The target is a polyketide cyclase/dehydrase from Solirubrobacterales.

Target sequence: MARTTTHVDASPERVFEVLDDARTYEFWVVGSKEIRAVDADWPAVGSSFHHSVGIGPITIKDSTSVLEREPPRRLKLRARARPTGVAHVLFELTPSGNGAACEVAVTEVPVEGPPAWLHNPLQDKLIDARNVETLRRLRWLAERGV

Starting minibinder sequence: SEEERETELRRYLDSSFSFLEGLMPIFATGKKGGNKAAIDKAKSKLRTLRKSSDSSLAKNPSEVIKALEAIVDELLSQ

Here is the predicted structure of the unmutated complex.
């Protein structure tokens, strides 16, 4: 599995507002391109938003669903992303700076990993590379509303 | 089987090359001008590695994987 972290100069509540807003995902999630529709009950557990997914010129239509939600600390999603295919994506927010800031961690676990005989760190490094940029964008959006 | 493993390995590496190639422009715009030289260097290394890897995969698959890991490590260290 891959785990990527960043510091954000905004409260966990502010970061979670961005996570709760499905329409922002096309601007901060690398590989999420166009939000086509959002379930009326998003971000309730079991709800989804529908988007175009891909890195590069080829995209597919898929959805991102809420598996677990504990604002303002935790959000777990089921999403399709390269290079893993379908994965569980966990966001964890730890308050810092007396609640004026937070540490944001994203852990990404493929639903089905690469074959066991092909076990190596390359896939986790590729996921981490994508998620470094995703968290940089999330930070930028969250900090603009402070 | 060994044939199935070879097929899976080639698919995995092709996917990894394509993913990194697609990620390079994203890194270039997202970093706002910082580390452009490092990104350009990584793009060059990736192109060279992909061009040579068709003949070297059957011979040295672990070396191709290690070279890809090194490219990613260099990007993340910036």
């Amino acid at each position: 599995m891959a785990r990527t972290t960043t510091h954000v100069d905004a409260s966990p509540e502010r970061v979670f507002e961005v996570l709760d807003d499905a329409r922002t995902y096309e601007f901060w999630v690398v590989g999420s391109k166009e939000i086509r529709a959002v379930d009326a009950d998003w971000p309730a557990v079991g709800s989804s938003f529908h988007h175009s997914v891909g890195i590069g010129p080829i995209t597919i239509k898929d959805s991102t669903s809420v598996l677990e939600r504990e604002p303002p600390r935790r959000l777990k999603l089921r999403a399709r992303a390269r290079p893993t295919g379908v994965a569980h994506v966990l966001f964890e927010l730890t308050p810092s700076g007396n609640g004026a800031a937070c540490e944001v961690a994203v852990t990404e676990v493929p639903v089905e990993g690469p074959p066991a005989w092909l076990h190596n760190p390359l896939q986790d490094k590729l996921i981490d590379a994508r998620n470094v940029e995703t968290l940089r964008r999330l930070r930028w959006l969250a900090e603009r509303g402070v | 089987s060994e044939e199935e493993r070879e097929t899976e390995l080639r698919r995995y590496l092709d996917s990894s090359f394509s993913f990194l190639e697609g990620l390079m422009p994203i890194f270039a715009t997202g970093k706002k001008g910082g580390n452009k030289a490092a990104i350009d260097k990584a793009k060059s290394k990736l192109r060279t590695l992909r061009k040579s890897s068709d003949s070297s995969l059957a011979k040295n698959p672990s070396e191709v994987i290690k070279a890809l890991e090194a490219i990613v490590d260099e990007l993340l260290s910036q």

All structures and binding effects described here are computed predictions, and none is an experimental measurement.

## Trial 1: F19V and L23Y

Both substitutions fall in the binder's first helix. F19 nestles among target residues I55, R82, P83, L126 and R130, while L23 lies against the target's A129 and R130. With the starting design as the baseline, the predicted binding outcome is a large loss.

The variant cannot be placed reliably on the target, so its contacts are unknown. Valine may leave the phenylalanine's site underfilled, and tyrosine may crowd the leucine's, but their effects cannot be separated here. Neither is kept.

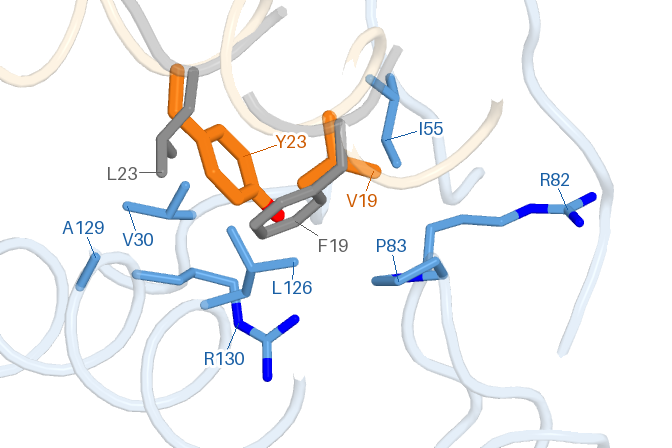
F19V and L23Y near target I55, R82, P83, L126, A129 and R130, with old side chains in gray, new ones in orange and target residues in blue. Each close-up shows one of several predicted models, with close polar atoms joined by dashes; the description keeps to bonds found in a majority of the models.

## Trial 2: S18E, L20V and I65V

In the binder's first helix, S18 grazes target R82 and L20 rests on target L126. I65, in the third helix, meets target L122. The predicted outcome for S18E, L20V and I65V together is a large loss of affinity.

No dependable bound arrangement emerges. Each valine removes a carbon from a hydrophobic contact, which could loosen the fit against the target's leucines, though the new glutamate may also contribute. The baseline is unchanged.

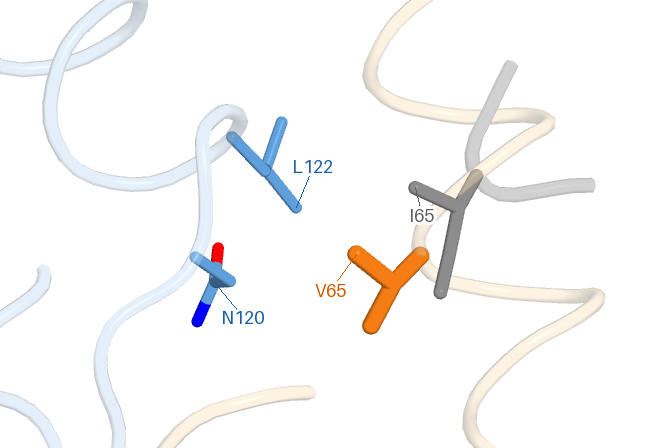
I65V beside target N120 and L122.

## Trial 3: R5F

Near the start of the first helix, binder R5 lies against W117 in a target loop. R5F exchanges its flexible, charged side chain for an aromatic ring. Put simply, the binder is predicted to stick less tightly.

F5 still touches W117, and a backbone hydrogen bond appears between binder S15 and target R82, so the contacts do not explain the decline. R5 stays.

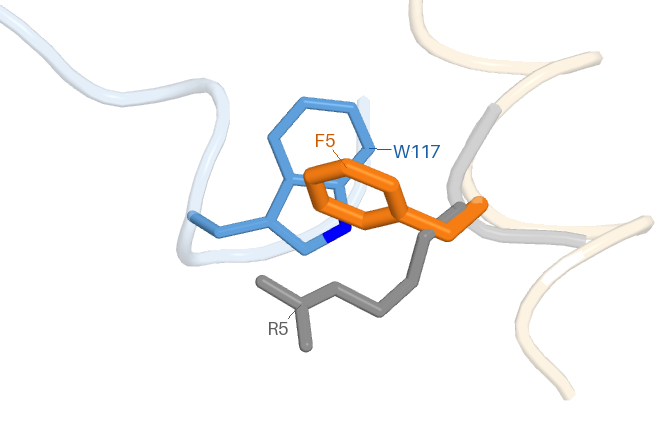
R5F beside target W117.

## Trial 4: Y12F

Y12, in the binder's first helix, sits against target L118 and L122 and forms hydrogen bonds with target N120 and the backbone of Q123. Y12F removes only its hydroxyl group. Predicted binding holds about level.

F12 loses the hydrogen bonds but keeps its contact with the leucines and also leans on Q123. This suggests that the ring supplies most of this position's value. With no clear gain, the baseline retains tyrosine.

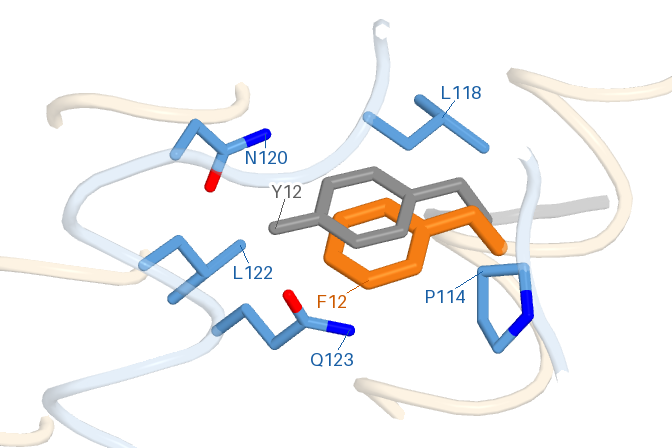
Y12F among target P114, L118, N120, L122 and Q123.

## Trial 5: Y12T and V72Q

Y12T replaces the ring that covers target L118 and L122 with a small polar side chain. V72Q puts an amide in the third helix, where valine touches target K125. By the model's reckoning, this variant is a much weaker binder than the baseline.

Its position on the target is too uncertain to read contacts from. Losing the ring plausibly costs more than losing the hydroxyl alone, although V72Q could share the blame. Both substitutions are dropped.

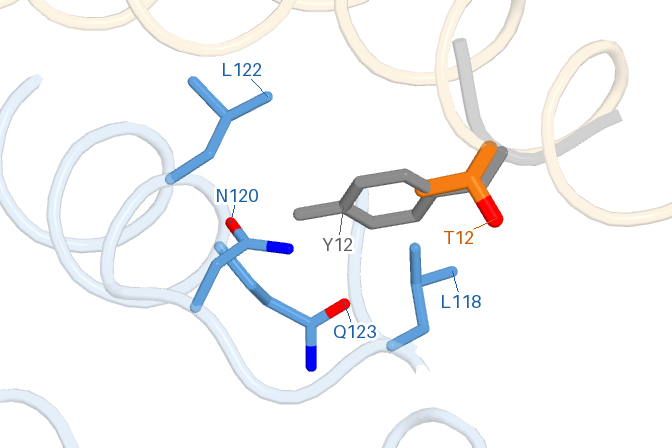
Y12T laid onto the earlier design's pose, with target L118, N120, L122 and Q123.

## Trial 6: F19V and I26L

F19V shrinks the side chain surrounded by target I55, R82, P83, L126 and R130. Farther along the first helix, I26L reshapes one that touches target E133. Compared with the baseline, the computed outcome is a loss of binding.

V19 reaches only R82 and P83, while L26 keeps E133 and adds target V30. The lost packing at position 19 is the likelier cause, since valine is too short to span the site as a ring does. Neither substitution is carried forward.

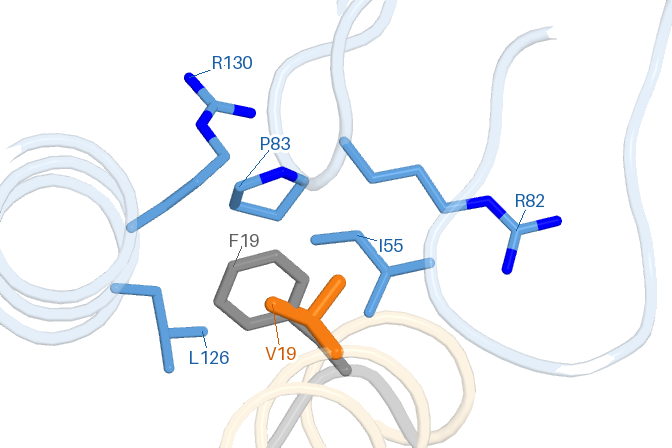
F19V with target I55, R82, P83, L126 and R130.

## Trial 7: G30A and V72P

G30, in the loop after the binder's first helix, only brushes target E133 and R136, and V72 rests against target K125. For G30A with V72P, the prediction is a steep drop in affinity.

The model finds no convincing complex. Proline lacks the backbone amide hydrogen that a helix needs, so it may distort the third helix. Alanine could also restrict a loop shape that glycine allows. The baseline stands.

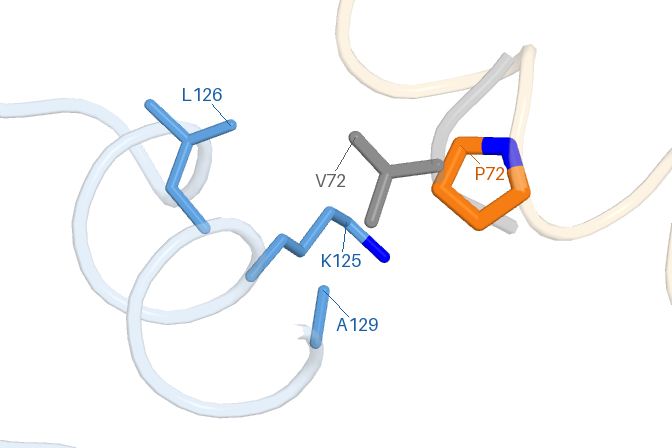
V72P laid onto the earlier design's pose, with target K125, L126 and A129.

## Trial 8: T29E

T29 sits in the same binder loop and has no lasting contact with the target. T29E gives it a negative charge. In plain terms, the binder is now expected to hold the target more tightly.

E29 makes no steady contact in this variant either, so direct contacts do not account for the gain. Target R137 is nearby, however, and opposite charges can attract without a fixed pairing, which offers a plausible reason. T29E enters the baseline.

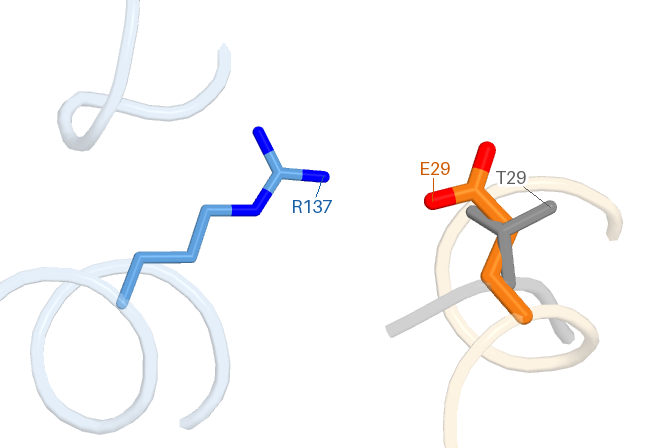
T29E and target R137.

## Trial 9: R5W and E29K

R5W puts a bulky aromatic where arginine meets target W117. E29K reverses the charge of the loop glutamate, which has no fixed partner. Modelled binding worsens sharply.

W5 stays on W117 and binder L9 joins it, but the hydrogen bonds from binder E8 to W117 and from binder Y12 to target N120 disappear. K29 has no stable contact and may be repelled by target R137. Either substitution could hurt, given the earlier results for a ring at 5 and an acid at 29. Both are discarded.

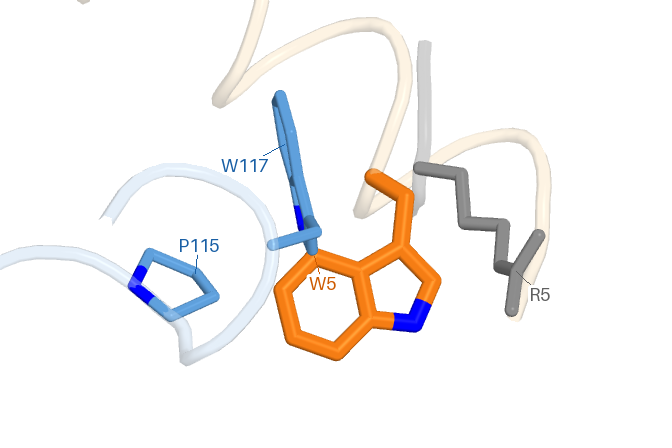
R5W beside target P115 and W117.

## Trial 10: A28G, E29T and K41S

These substitutions affect the end of the binder's first helix, the following loop and the second helix. None of the old residues touches the target consistently. The model rates the variant a weaker binder than the baseline.

G28 and S41 still lack steady contacts, and T29 just skims target R136 and R137. Undoing T29E probably explains at least part of the loss, and glycine may also fray the helix end. The baseline keeps A28, E29 and K41.

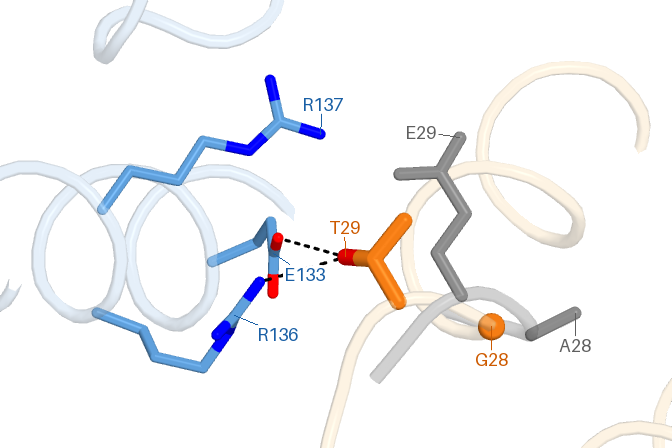
E29T and A28G with target E133, R136 and R137.

## Trial 11: E8F, K31R and E69M

Binder E8, in the first helix, hydrogen-bonds to target W117, while loop residue K31 has no regular partner. E69, in the third helix, lies against target P121, L122 and K125 and hydrogen-bonds to the L122 backbone. Against the baseline, the predicted outcome for E8F, K31R and E69M is a gain in binding.

F8 spreads across target P115, W117 and L118, and M69 keeps the glutamate's packing partners without its hydrogen bond. R31 forms a salt bridge with target E133, though it also approaches the positively charged target R136. Elsewhere, binder F27 gains contact with E133, while binder Y12 and D73 stop packing against target P114 and K125, respectively.

Better coverage of a nonpolar loop and the new charge pair are both plausible reasons, but no substitution can be credited alone. All three join the baseline.

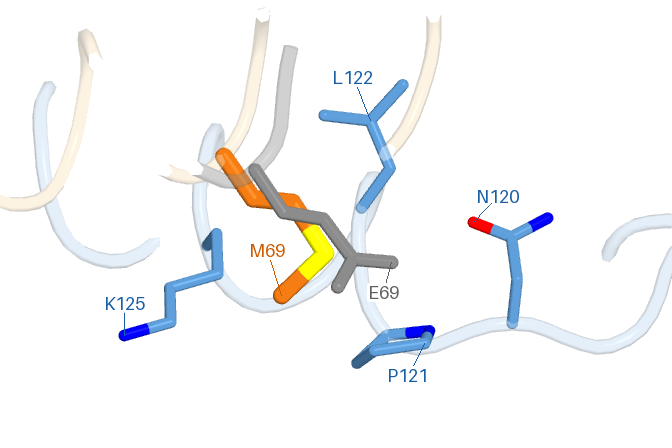
E69M with target N120, P121, L122 and K125.

## Trial 12: F19Y and L20Y

F19Y adds a hydroxyl to the ring lodged among target I55, R82, P83, L126 and R130. L20Y enlarges its neighbor, which also touches L126. The predicted result is a large loss of affinity.

No trustworthy binding geometry is found. A buried hydroxyl is costly without a hydrogen-bond partner, and tyrosine at 20 may be too bulky, though both explanations are inferences. F19 and L20 remain.

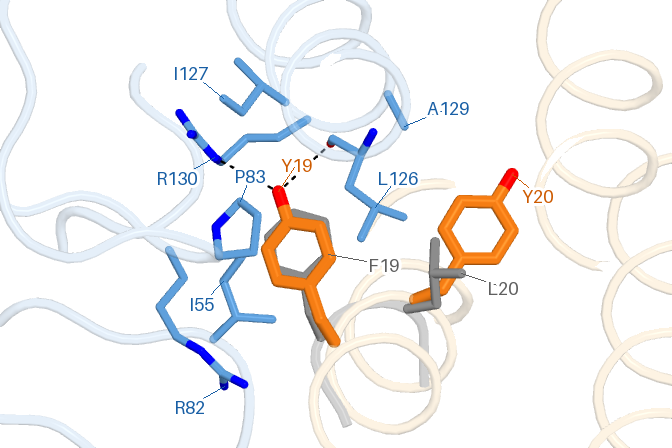
F19Y and L20Y near target I55, R82, P83, L126 and R130.

## Trial 13: F27M and L76I

Late in the binder's first helix, F27 contacts target A129, V132 and E133. L76 reaches A129 and V132 from the third helix. Simply put, F27M and L76I are predicted to make the binder stick more tightly.

M27 keeps only the E133 contact, while I76 covers target D128 as well as A129 and V132. A backbone hydrogen bond also appears between binder I26 and target R137. Replacing a rigid ring with flexible methionine may let this region settle closer, but the isoleucine could matter too. Both pass into the baseline.

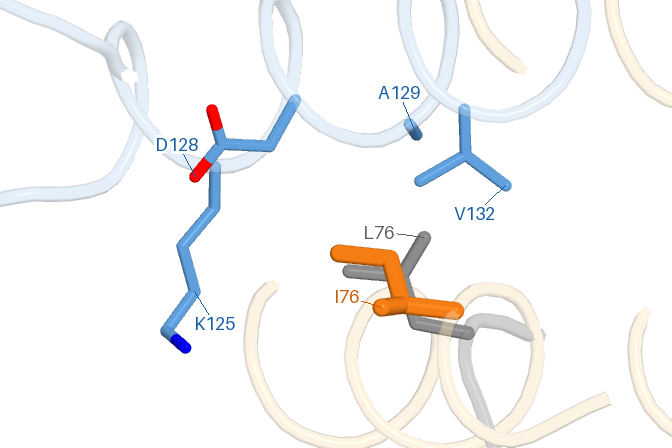
L76I with target K125, D128, A129 and V132.

## Trial 14: S18P, F19R and R31K

Binder S18 lightly touches target R82, and F19 fills the site between target I55, R82, P83, L126 and R130. Binder R31 pairs with target E133 and lies against R136. With S18P, F19R and R31K, predicted binding deteriorates greatly.

The variant has no reliable placement. Proline could disrupt the first helix just where arginine brings a positive charge between target R82 and R130. Any effect of the milder R31K is obscured. None is adopted.

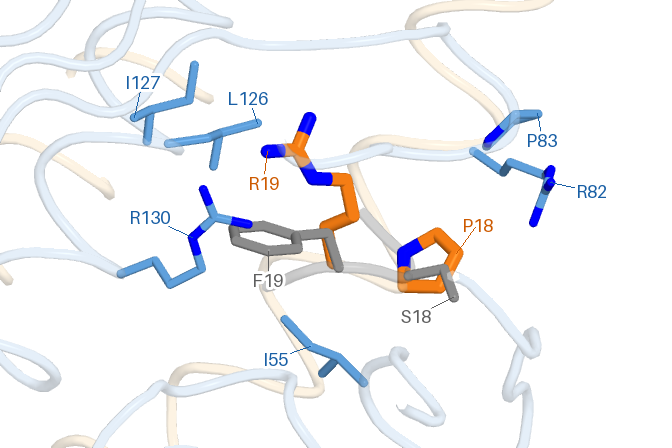
F19R and S18P near target I55, R82, P83, L126 and R130.

## Trial 15: V72M

V72M lengthens the third-helix side chain that touches target K125 while keeping it nonpolar. By the model's estimate, this variant binds more weakly than the baseline.

M72 reaches target L122 and L126 as well as K125, and binder S16 also meets L126. However, binder R5 loses target W117, and binder F8 loses both P115 and W117. The longer side chain may shift the binder enough to lift its first helix off that loop, so a richer local fit can carry a distant cost. V72 is retained.

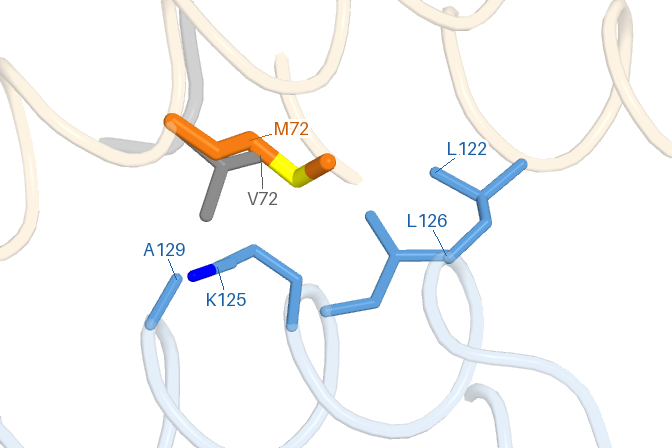
V72M with target L122, K125, L126 and A129.

## Trial 16: Y12K, S18D and I76L

In the baseline, binder Y12 covers target L118 and L122, S18 grazes target R82, and I76 rests on target D128, A129 and V132. The computed binding outcome for Y12K, S18D and I76L is a loss.

K12 hydrogen-bonds to target Q123 but leaves the leucines, while D18 and L76 keep their predecessors' contacts. Binder L9 also loses target L118, and binder I65 loses target N120. The missing ring is the likeliest cause, consistent with the trials of phenylalanine and threonine at 12, although it is not isolated here. These substitutions are set aside.

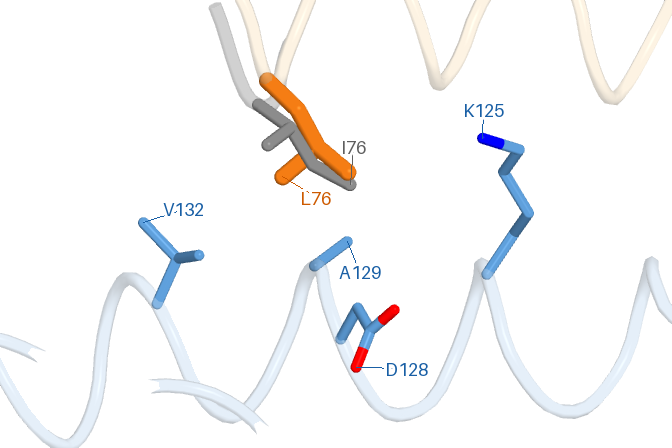
I76L with target K125, D128, A129 and V132.

## The final design

The best design is the baseline reached in trial 13. It carries E8F, F27M, T29E, K31R, E69M and L76I, and is predicted to bind far better than the starting design.

Final sequence: SEEERETFLRRYLDSSFSFLEGLMPIMAEGRKGGNKAAIDKAKSKLRTLRKSSDSSLAKNPSEVIKALMAIVDELISQ

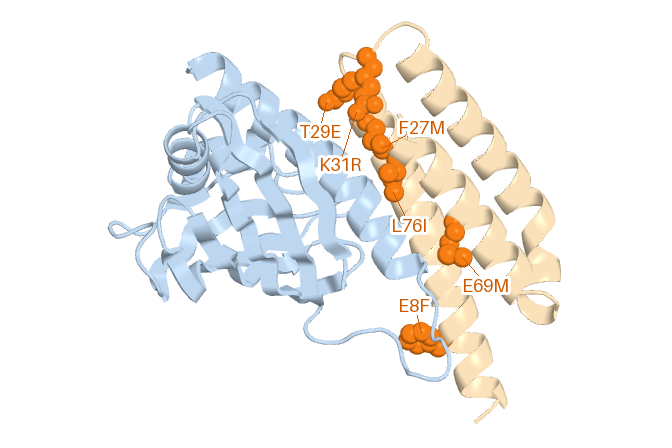
The final complex, with the target in pale blue, the binder in pale orange and side chains that differ from the start as orange spheres.

The predictions favor a nonpolar face on the binder's first helix. It holds phenylalanine at 19, spanning target I55, R82, P83, L126 and R130, with leucines at 20 and 23. Position 12 suits either tyrosine or phenylalanine over target L118 and L122. At the target's W117 loop, the best design pairs F8 with R5. On the third helix, I65, L68, M69, a compact V72 and I76 follow the target surface from N120 to V132, while binder D73 forms a salt bridge with target K125.

In the binder's loop, the predictions favor complementary charges: in the final model, E29 pairs with target R137 and R31 with target E133. They disfavor phenylalanine at 5 and methionine at 72, each tested alone. With less certainty, because these changes come in combinations, they also argue against replacing F19, removing the ring at 12, resizing the leucines at 20 and 23, giving up the negative charge at 29, or putting proline in an interface helix.